How does a small protein grip a surface that is both oily and charged? On the ribonuclease VapC3, a mostly helical site sets phenylalanines, a methionine and a leucine beside aspartates and arginines. Covering such a patch means taking water away from groups with very different needs.

The binder here is a nanobody, changed step by step, each time starting from the best design so far. All structures and binding outcomes are computed, and none is backed by experiment.

Target sequence: MPDKAVLDSSILAAMFFKEASSPKALKCAAECDPLTLDLAIVEVGSVAWKQIVFSGESKERALDAFRDCQDFITTACTLIKASDLTEEAFDIAVENKISYYDSLFLAAAQAEEMPLLTLDRRLYEKVKAKKDVRLV

Starting nanobody: EVQLVESGGGLVQPGGSLRLSCAASGFTISSGPMSWVRQAPGKGLEWIGRIYILGLTYYNPSLQSLVTISRDNSKNTLYLQMNSLRAEDTATYYCARVYGRNFEGTYWGQGTTVTVSS

Folding the sequences together gives this model.
Amino acid sequence: MPDKAVLDSSILAAMFFKEASSPKALKCAAECDPLTLDLAIVEVGSVAWKQIVFSGESKERALDAFRDCQDFITTACTLIKASDLTEEAFDIAVENKISYYDSLFLAAAQAEEMPLLTLDRRLYEKVKAKKDVRLV
Amino acid sequence: EVQLVESGGGLVQPGGSLRLSCAASGFTISSGPMSWVRQAPGKGLEWIGRIYILGLTYYNPSLQSLVTISRDNSKNTLYLQMNSLRAEDTATYYCARVYGRNFEGTYWGQGTTVTVSS
Repeated sequence: MPDKAVLDSSILAAMFFKEASSPKALKCAAECDPLTLDLAIVEVGSVAWKQIVFSGESKERALDAFRDCQDFITTACTLIKASDLTEEAFDIAVENKISYYDSLFLAAAQAEEMPLLTLDRRLYEKVKAKKDVRLV
Repeated sequence: EVQLVESGGGLVQPGGSLRLSCAASGFTISSGPMSWVRQAPGKGLEWIGRIYILGLTYYNPSLQSLVTISRDNSKNTLYLQMNSLRAEDTATYYCARVYGRNFEGTYWGQGTTVTVSS
């Protein structure tokens, strides 16, 4: 496990919304000094919303998990402003044909000279040859 | 009625270990973050660590090697294991449901006192 790493929203969501990958996400967070984008808060909010709307989770439990995740991001992670990375992310997204949001996390990892940790196998497979991305 | 009741405090010799318990009633401890906080005599509150909904723990870096937070959801009880205690660890220890670093929480216990002395 790297000493410091950027965590994307897939890892952060799995740390607070129970899924099969949660044990790997929790171990990852316990073993590295985490950095992430301020954008991750918004993306995890979308995860919480989907739990309610599409999976029938109670609003109270989904909000509890979301608040927990926000607390972790704002108190335990070093936050990077996504707005500082918009042009670098644009280049990464176009070159690698990946989503702009995934590219913002890659841009953050590149700017900080750290690996990006992800649970997203599709992202990993698309960029592993050129980027320091690690599948958890 | 929401209550948090700490126990397990007392006198311990330097280098010793102690496990504190926090029994919760009126709410489920696994539904939000739970924290341990301490206050040494004449000093302000010092955050020890936090356990999150799915079991991630995050500790004050200065205490990380000395403490372990755990919980038993079936007993609705939070634990603080402390090792290698020193006189400076003498304090009242509280469990709390709090958010952020400025100790804003919904519920606090009454505290249990730990004295580390020869």

Residues are numbered sequentially along each chain, not by an antibody scheme. Every change is made in the nanobody, whose binding loops are CDR1, CDR2 and CDR3.

## Step 1: Positions 52 and 101

What happens on changing tyrosine 52 to threonine and arginine 101 to glutamine? In CDR2, Tyr52 lies against the target's Phe16, Asp68, Asp71 and Phe72 and hydrogen-bonds to Asp71. In CDR3, Arg101 touches target Thr75 and hydrogen-bonds to its backbone.

Result: Predicted binding is weaker, and the nanobody cannot be placed reliably. Threonine may be too small to replace the ring, though either change could be responsible.

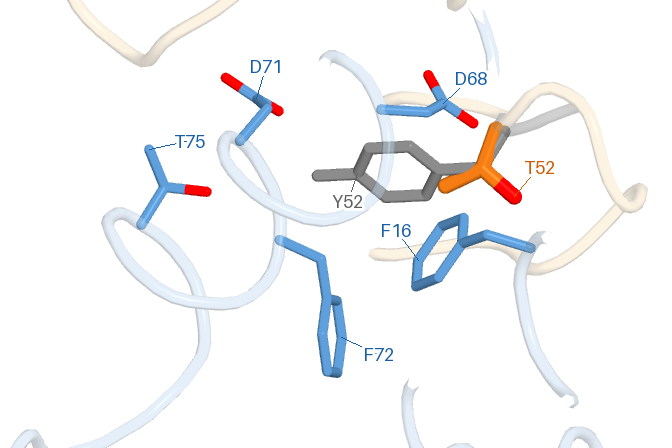
Tyrosine 52 (old side chain, gray) to threonine (new, orange), overlaid on the earlier pose near target Phe16, Asp71 and Phe72 (blue). These views use one predicted model apiece and draw its polar contacts as dashes; the text goes by what most predictions agree on, which may be fewer bonds.

## Step 2: Position 58

How does changing tyrosine 58 to valine play out? This CDR2 tyrosine rests on target Ala76.

Result: The change is computed to be favorable and is kept. Val58 touches target Phe72 as well as Ala76, suggesting that a compact, nonpolar side chain fits this helix face better.

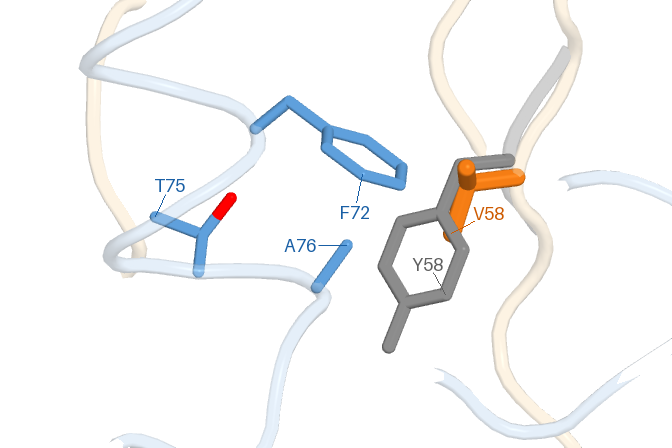
Tyrosine 58 to valine, beside target Phe72, Thr75 and Ala76.

## Step 3: Position 52

What about tyrosine 52 to arginine? The tyrosine spans the target's acidic Asp68 and Asp71 and aromatic Phe16 and Phe72.

Result: Predicted binding is much weaker, with no dependable pose. Despite the nearby acids, a flexible, positive side chain apparently cannot stand in for the ring.

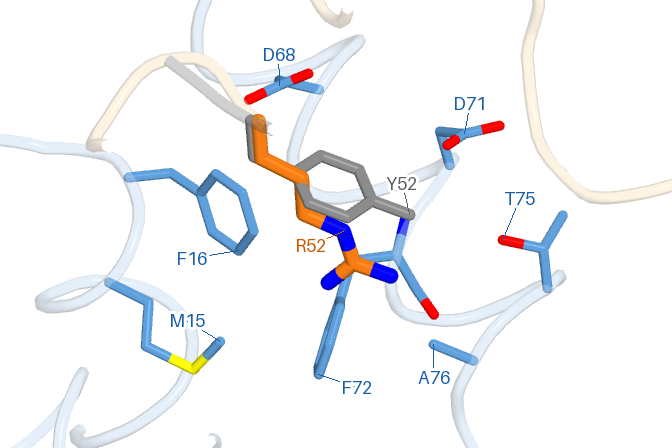
Tyrosine 52 to arginine, overlaid on the earlier pose among target Phe16, Asp68, Asp71 and Phe72.

## Step 4: Positions 28, 33 and 106

What comes of changing threonine 28 to proline, proline 33 to arginine and threonine 106 to valine? Pro33, in CDR1, only grazes target Asp68 and Asp71. Neither Thr28 (CDR1) nor Thr106 (CDR3) makes lasting contact.

Result: Predicted binding is stronger, and all three carry forward. Arg33 lies against both aspartates, forms salt bridges with them and adds a backbone hydrogen bond to Asp68. Binder Ile53 and Leu54 pick up target Phe16 and Phe17 respectively, while binder Gly100 and Arg101 lose their hydrogen bonds to the target. Charge pairing is a plausible explanation, since Pro28 and Val106 stay off the interface, but this step does not isolate it.

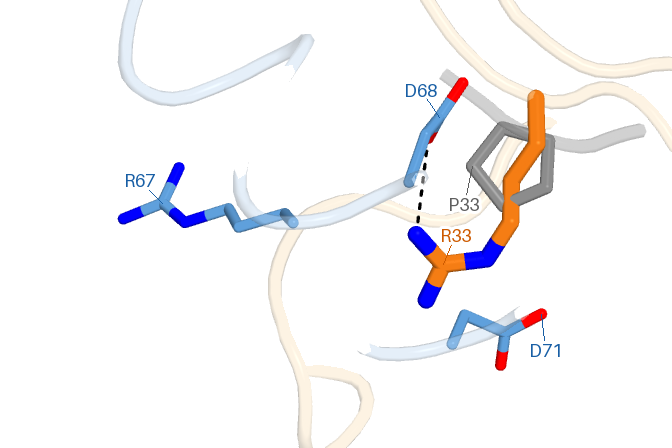
Proline 33 to arginine, with target Arg67, Asp68 and Asp71.

## Step 5: Positions 33, 100 and 104

How does the design respond to arginine 33 to tyrosine, glycine 100 to glutamine and glutamate 104 to tryptophan? Arg33 pairs with target Asp68 and Asp71. In CDR3, Gly100 brushes target Arg67, and Glu104 has no regular partner.

Result: The combination is computed to be highly unfavorable, and no clear pose emerges. Tyrosine cannot form salt bridges, and the added CDR3 bulk may compound that loss.

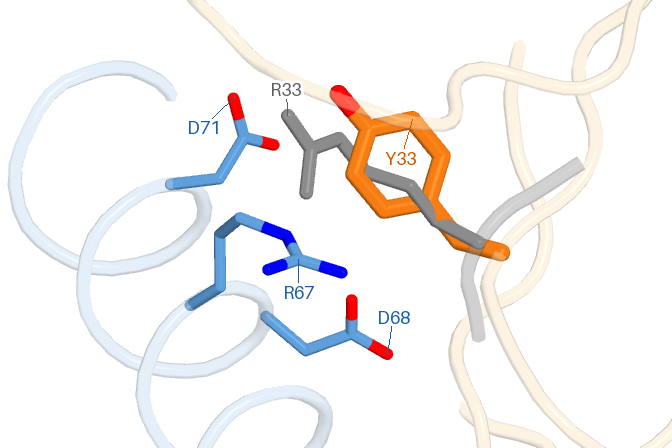
Arginine 33 to tyrosine, near target Arg67, Asp68 and Asp71.

## Step 6: Positions 32 and 56

What follows from glycine 32 to asparagine and leucine 56 to valine? Gly32, in CDR1, lightly touches target Asp68. Leu56, in CDR2, covers target Ala29, Ala30 and Phe72.

Result: Predicted binding is far weaker. The nanobody shifts, leaving Val56 against target Phe16 and Asn32 without stable contact. Binder Leu54 gains target Asp64, Ala65 and Asp68, but Arg33 loses its packing and backbone bond with Asp68, and Tyr52 its bond to Asp71. Valine's shorter reach or the loss of glycine's flexibility could cause the slip.

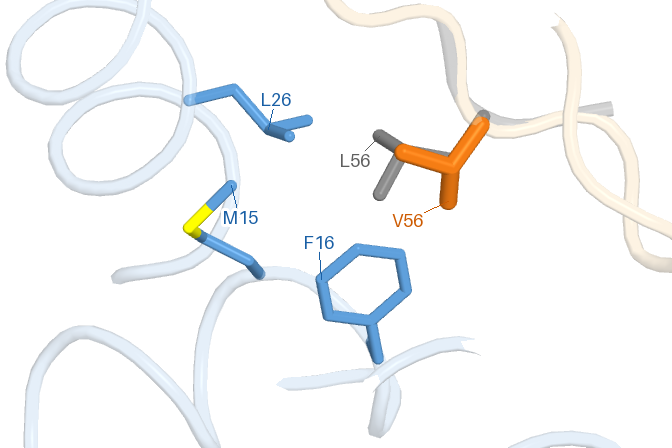
Leucine 56 to valine, with the old binder overlaid on the new pose near target Met15, Phe16 and Leu26.

## Step 7: Positions 50 and 54

What do arginine 50 to glycine and leucine 54 to aspartate do in CDR2? Arg50 forms a salt bridge with target Asp71 and a hydrogen bond to Thr75. Leu54 nestles among target Met15, Phe16, Phe17, Lys18 and Leu26.

Result: This pair is computed to be very unfavorable, with no trustworthy placement. Removing a salt bridge and putting a charge in a largely oily patch could both contribute.

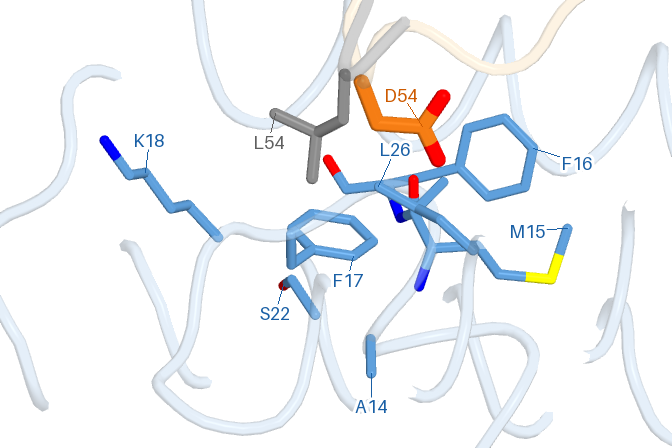
Leucine 54 to aspartate, overlaid on the earlier pose beside target Met15, Phe16, Phe17 and Leu26.

## Step 8: Position 54

What is the effect of leucine 54 to isoleucine? The leucine contacts the target from Met15 through Lys18, plus Leu26.

Result: Predicted binding is weaker. Ile54 retains only Phe16. Binder Arg50 gains packing with target Asp71, and Tyr52 a bond to the Phe72 backbone, but Arg33 loses its Asp71 salt bridge and its packing and backbone bond with Asp68. Shape seems to matter here, since isoleucine is similarly oily but branches closer to the backbone.

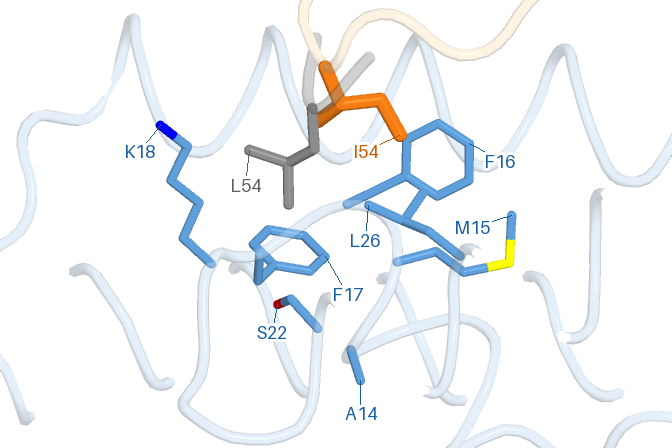
Leucine 54 to isoleucine, with target Met15, Phe16, Phe17, Lys18 and Leu26.

## Step 9: Positions 50, 52 and 53

How do arginine 50 to serine, tyrosine 52 to alanine and isoleucine 53 to valine fare together? Arg50 and Tyr52 both bond to target Asp71. Ile53 touches target Phe16, Asp64, Ala65 and Asp68, with a backbone hydrogen bond to the last.

Result: Much weaker binding is predicted, and the pose is uncertain. Shrinking all three side chains probably strips too much from the center of the interface.

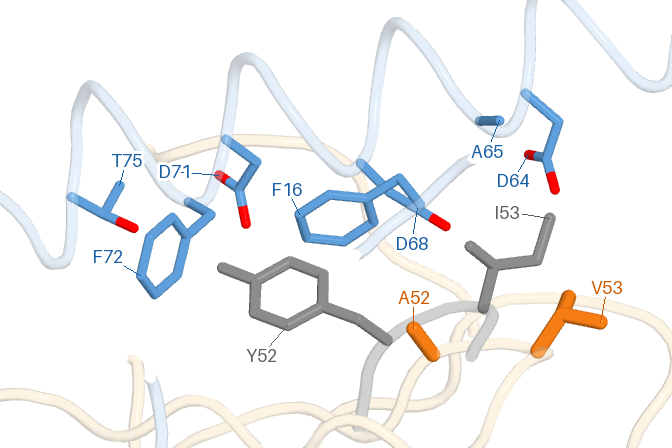
Tyrosine 52 to alanine and isoleucine 53 to valine, near target Phe16, Ala65, Asp68 and Asp71.

## Step 10: Positions 33 and 56

What if the changes are arginine 33 to glycine and leucine 56 to lysine? Arg33 bridges target Asp68 and Asp71, while Leu56 sits on target Ala29, Ala30 and Phe72.

Result: They are computed to be strongly unfavorable, leaving no convincing pose. Glycine offers the acids no charge, and lysine likely suits the nonpolar patch poorly.

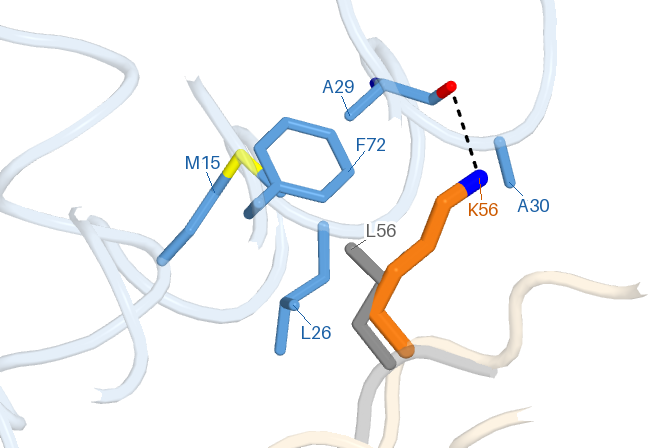
Leucine 56 to lysine, beside target Ala29, Ala30 and Phe72.

## Step 11: Positions 33 and 56 again

And arginine 33 to glutamate with leucine 56 to glutamine? The arginine again starts at the target's aspartate pair, and the leucine at its alanines and Phe72.

Result: Predicted binding is far weaker here too, without a settled pose. Glutamate may be repelled by the aspartates, and glutamine may be too polar for its surroundings.

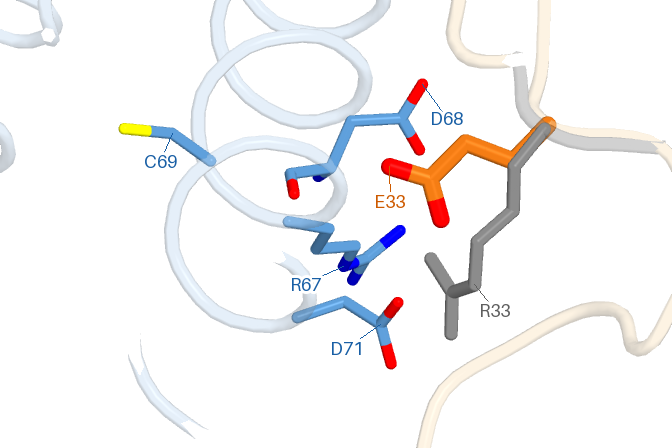
Arginine 33 to glutamate, overlaid on the earlier pose near target Arg67, Asp68 and Asp71.

## Step 12: Position 33

What does arginine 33 to tyrosine do alone? The arginine packs and forms salt bridges with target Asp68 and Asp71, and has a backbone bond to Asp68.

Result: The change is computed to be unfavorable. Tyr33 keeps the packing and backbone bond but not the salt bridges, which suggests the charge itself is useful. Binder Arg50 also loses its bond to target Thr75, and Leu54 its contact with Phe17. The setback is smaller than in step 5, implicating the CDR3 changes there.

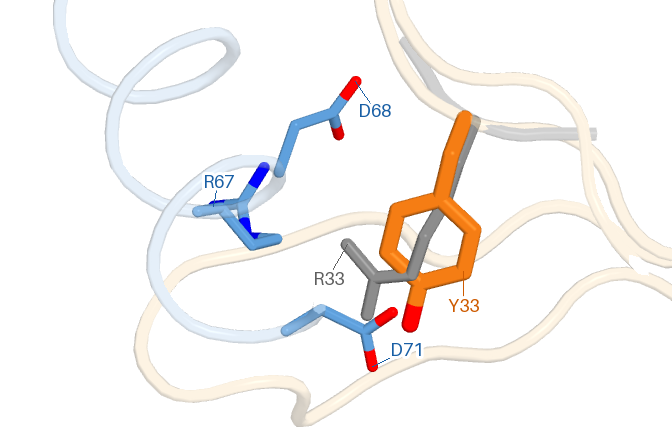
Arginine 33 to tyrosine, alongside target Arg67, Asp68 and Asp71.

## Step 13: Position 52

How does tyrosine 52 to aspartate turn out? The ring touches target Phe16, Asp68, Asp71 and Phe72.

Result: Predicted binding becomes much weaker, and no reliable complex forms in the model. Aspartate probably both forfeits the aromatic packing and repels the target's acids.

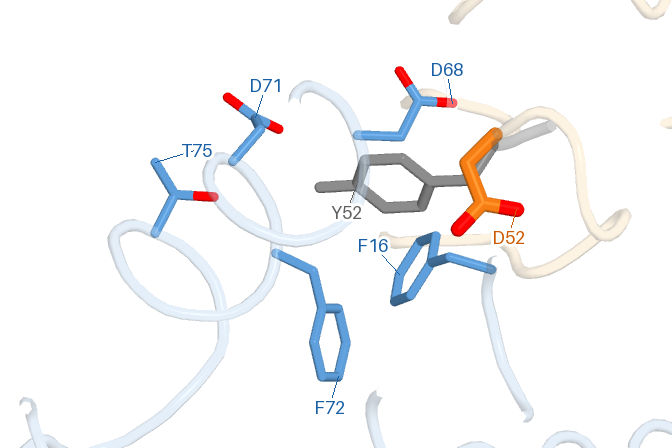
Tyrosine 52 to aspartate, overlaid on the earlier pose with target Phe16, Asp68, Asp71 and Phe72.

## Step 14: Positions 30 and 98

What happens with serine 30 to aspartate and valine 98 to proline? Neither Ser30 in CDR1 nor Val98 in CDR3 consistently touches the target.

Result: Stronger binding is predicted, and both changes stay. The new residues make no lasting contact either, so contacts do not explain the gain. Proline might stiffen the base of CDR3.

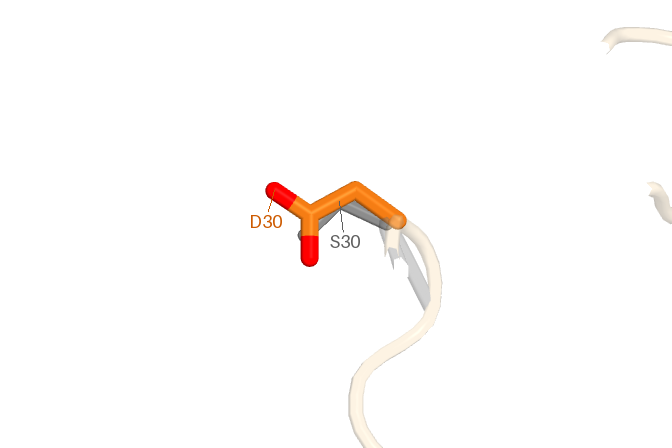
Serine 30 to aspartate, with no target residue close enough to draw.

## Step 15: Positions 52 and 54

What about tyrosine 52 to aspartate together with leucine 54 to asparagine? Both old residues touch target Phe16, with Tyr52 also reaching Asp68, Asp71 and Phe72, and Leu54 the patch around Met15.

Result: The pair is computed to be highly unfavorable and gives no credible pose. Asp52 was enough for that in step 13, so the effect of a polar Asn54 cannot be separated.

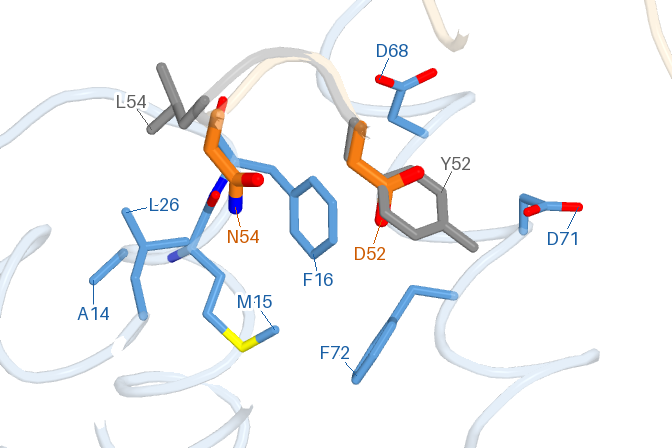
Leucine 54 to asparagine and tyrosine 52 to aspartate, overlaid on the earlier pose near target Met15, Phe16, Asp71 and Phe72.

## Step 16: Positions 34 and 103

What do methionine 34 to threonine and phenylalanine 103 to glycine bring? Met34, in CDR1, has no stable contact with the target. Phe103, in CDR3, leans on target Arg67.

Result: These changes are computed to be favorable and join the best design so far. Neither new residue holds onto the target, so the contacts leave the improvement unexplained. The loops may simply settle more comfortably.

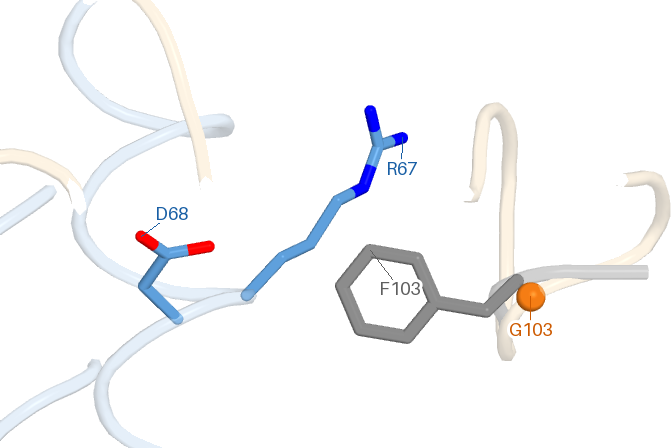
Phenylalanine 103 to glycine, near target Arg67 and Asp68.

## Step 17: Positions 52 and 100

How do tyrosine 52 to phenylalanine and glycine 100 to isoleucine affect the design? Tyr52 hydrogen-bonds to target Asp71 and touches Phe16, Asp68 and Phe72 as well. Gly100 skims target Arg67.

Result: Predicted binding is far weaker. Phe52 preserves the packing but lacks the hydrogen bond, and Ile100 finds no consistent partner. The hydroxyl may be important, although replacing glycine with a bulky residue could also strain CDR3.

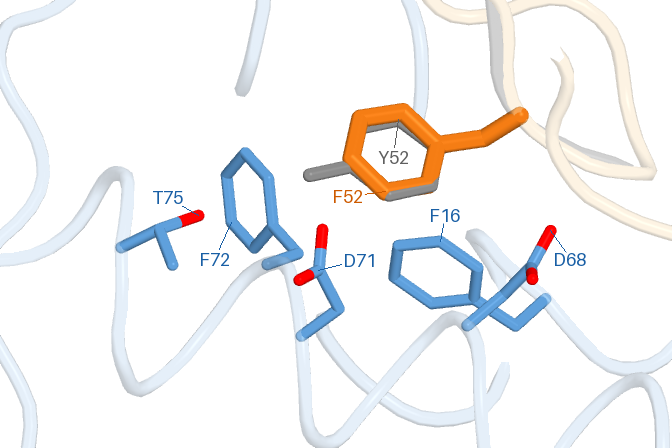
Tyrosine 52 to phenylalanine, among target Phe16, Asp68, Asp71 and Phe72.

## Step 18: Positions 50, 52 and 100

What comes of arginine 50 to lysine, tyrosine 52 to isoleucine and glycine 100 to glutamate? Arg50 bonds to target Asp71 and Thr75, Tyr52 spans the target's acids and phenylalanines, and Gly100 just reaches target Arg67.

Result: The set is computed to be very unfavorable, with no well-defined pose. Lysine keeps the positive charge, and earlier steps make the lost tyrosine a likely cause, but all three may contribute.

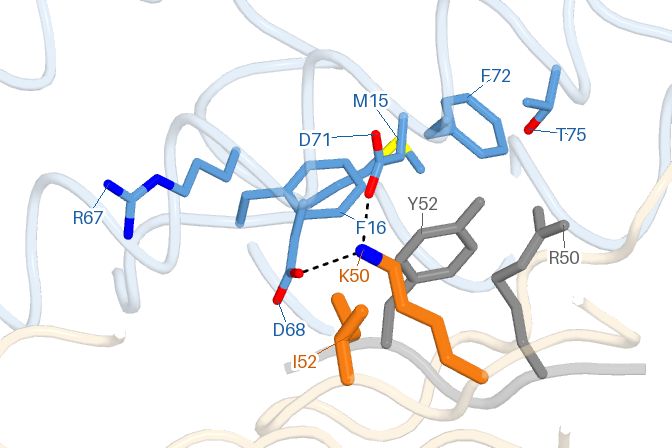
Tyrosine 52 to isoleucine and arginine 50 to lysine, with target Phe16, Asp71, Phe72 and Thr75.

## The overall best design

The best design comes from step 16: EVQLVESGGGLVQPGGSLRLSCAASGFPIDSGRTSWVRQAPGKGLEWIGRIYILGLTVYNPSLQSLVTISRDNSKNTLYLQMNSLRAEDTATYYCARPYGRNGEGVYWGQGTTVTVSS

It carries threonine 28 to proline, serine 30 to aspartate, proline 33 to arginine, methionine 34 to threonine, tyrosine 58 to valine, valine 98 to proline, phenylalanine 103 to glycine and threonine 106 to valine. Its predicted binding is far stronger than the starting nanobody's, and its interface is modelled with confidence.

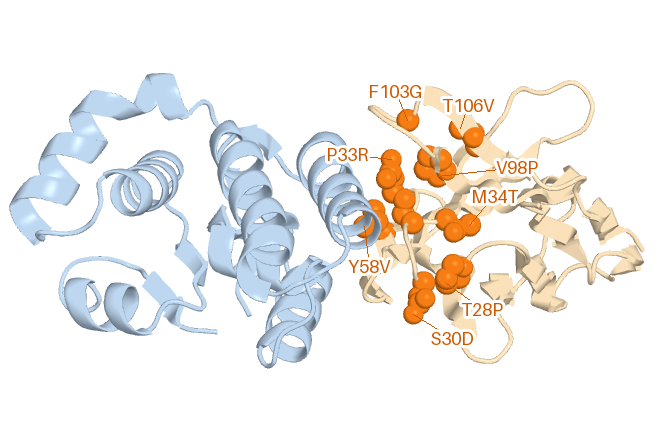
The final complex, with the target pale blue, the binder pale orange and side chains that differ from the start as orange spheres.

## What VapC3 wants from a binder

The predictions favor positive charge facing the target's Asp68 and Asp71. Binder Arg33 pairs with both, while Arg50 engages Asp71 and Thr75. Where the acidic and oily surfaces meet, they favor tyrosine at binder position 52, which offers a ring to target Phe16 and Phe72 and a hydrogen bond to Asp71. Every variant lacking it has weaker predicted binding.

The rest of the modelled interface relies on nonpolar CDR2 side chains: Ile53 by target Phe16 and Ala65, Leu54 against Met15 through Lys18 and Leu26, Leu56 over Ala29, Ala30 and Phe72, and a compact Val58 on Phe72 and Ala76. Loop changes outside the contact surface can also help, for less clear reasons.

The predictions argue against giving up the charge at 33, replacing Tyr52, or swapping Leu54 even for isoleucine. Variants that replace Arg50, put polar residues at 54 or 56, or enlarge Gly100 also fare poorly, though those changes appear only in combination with others.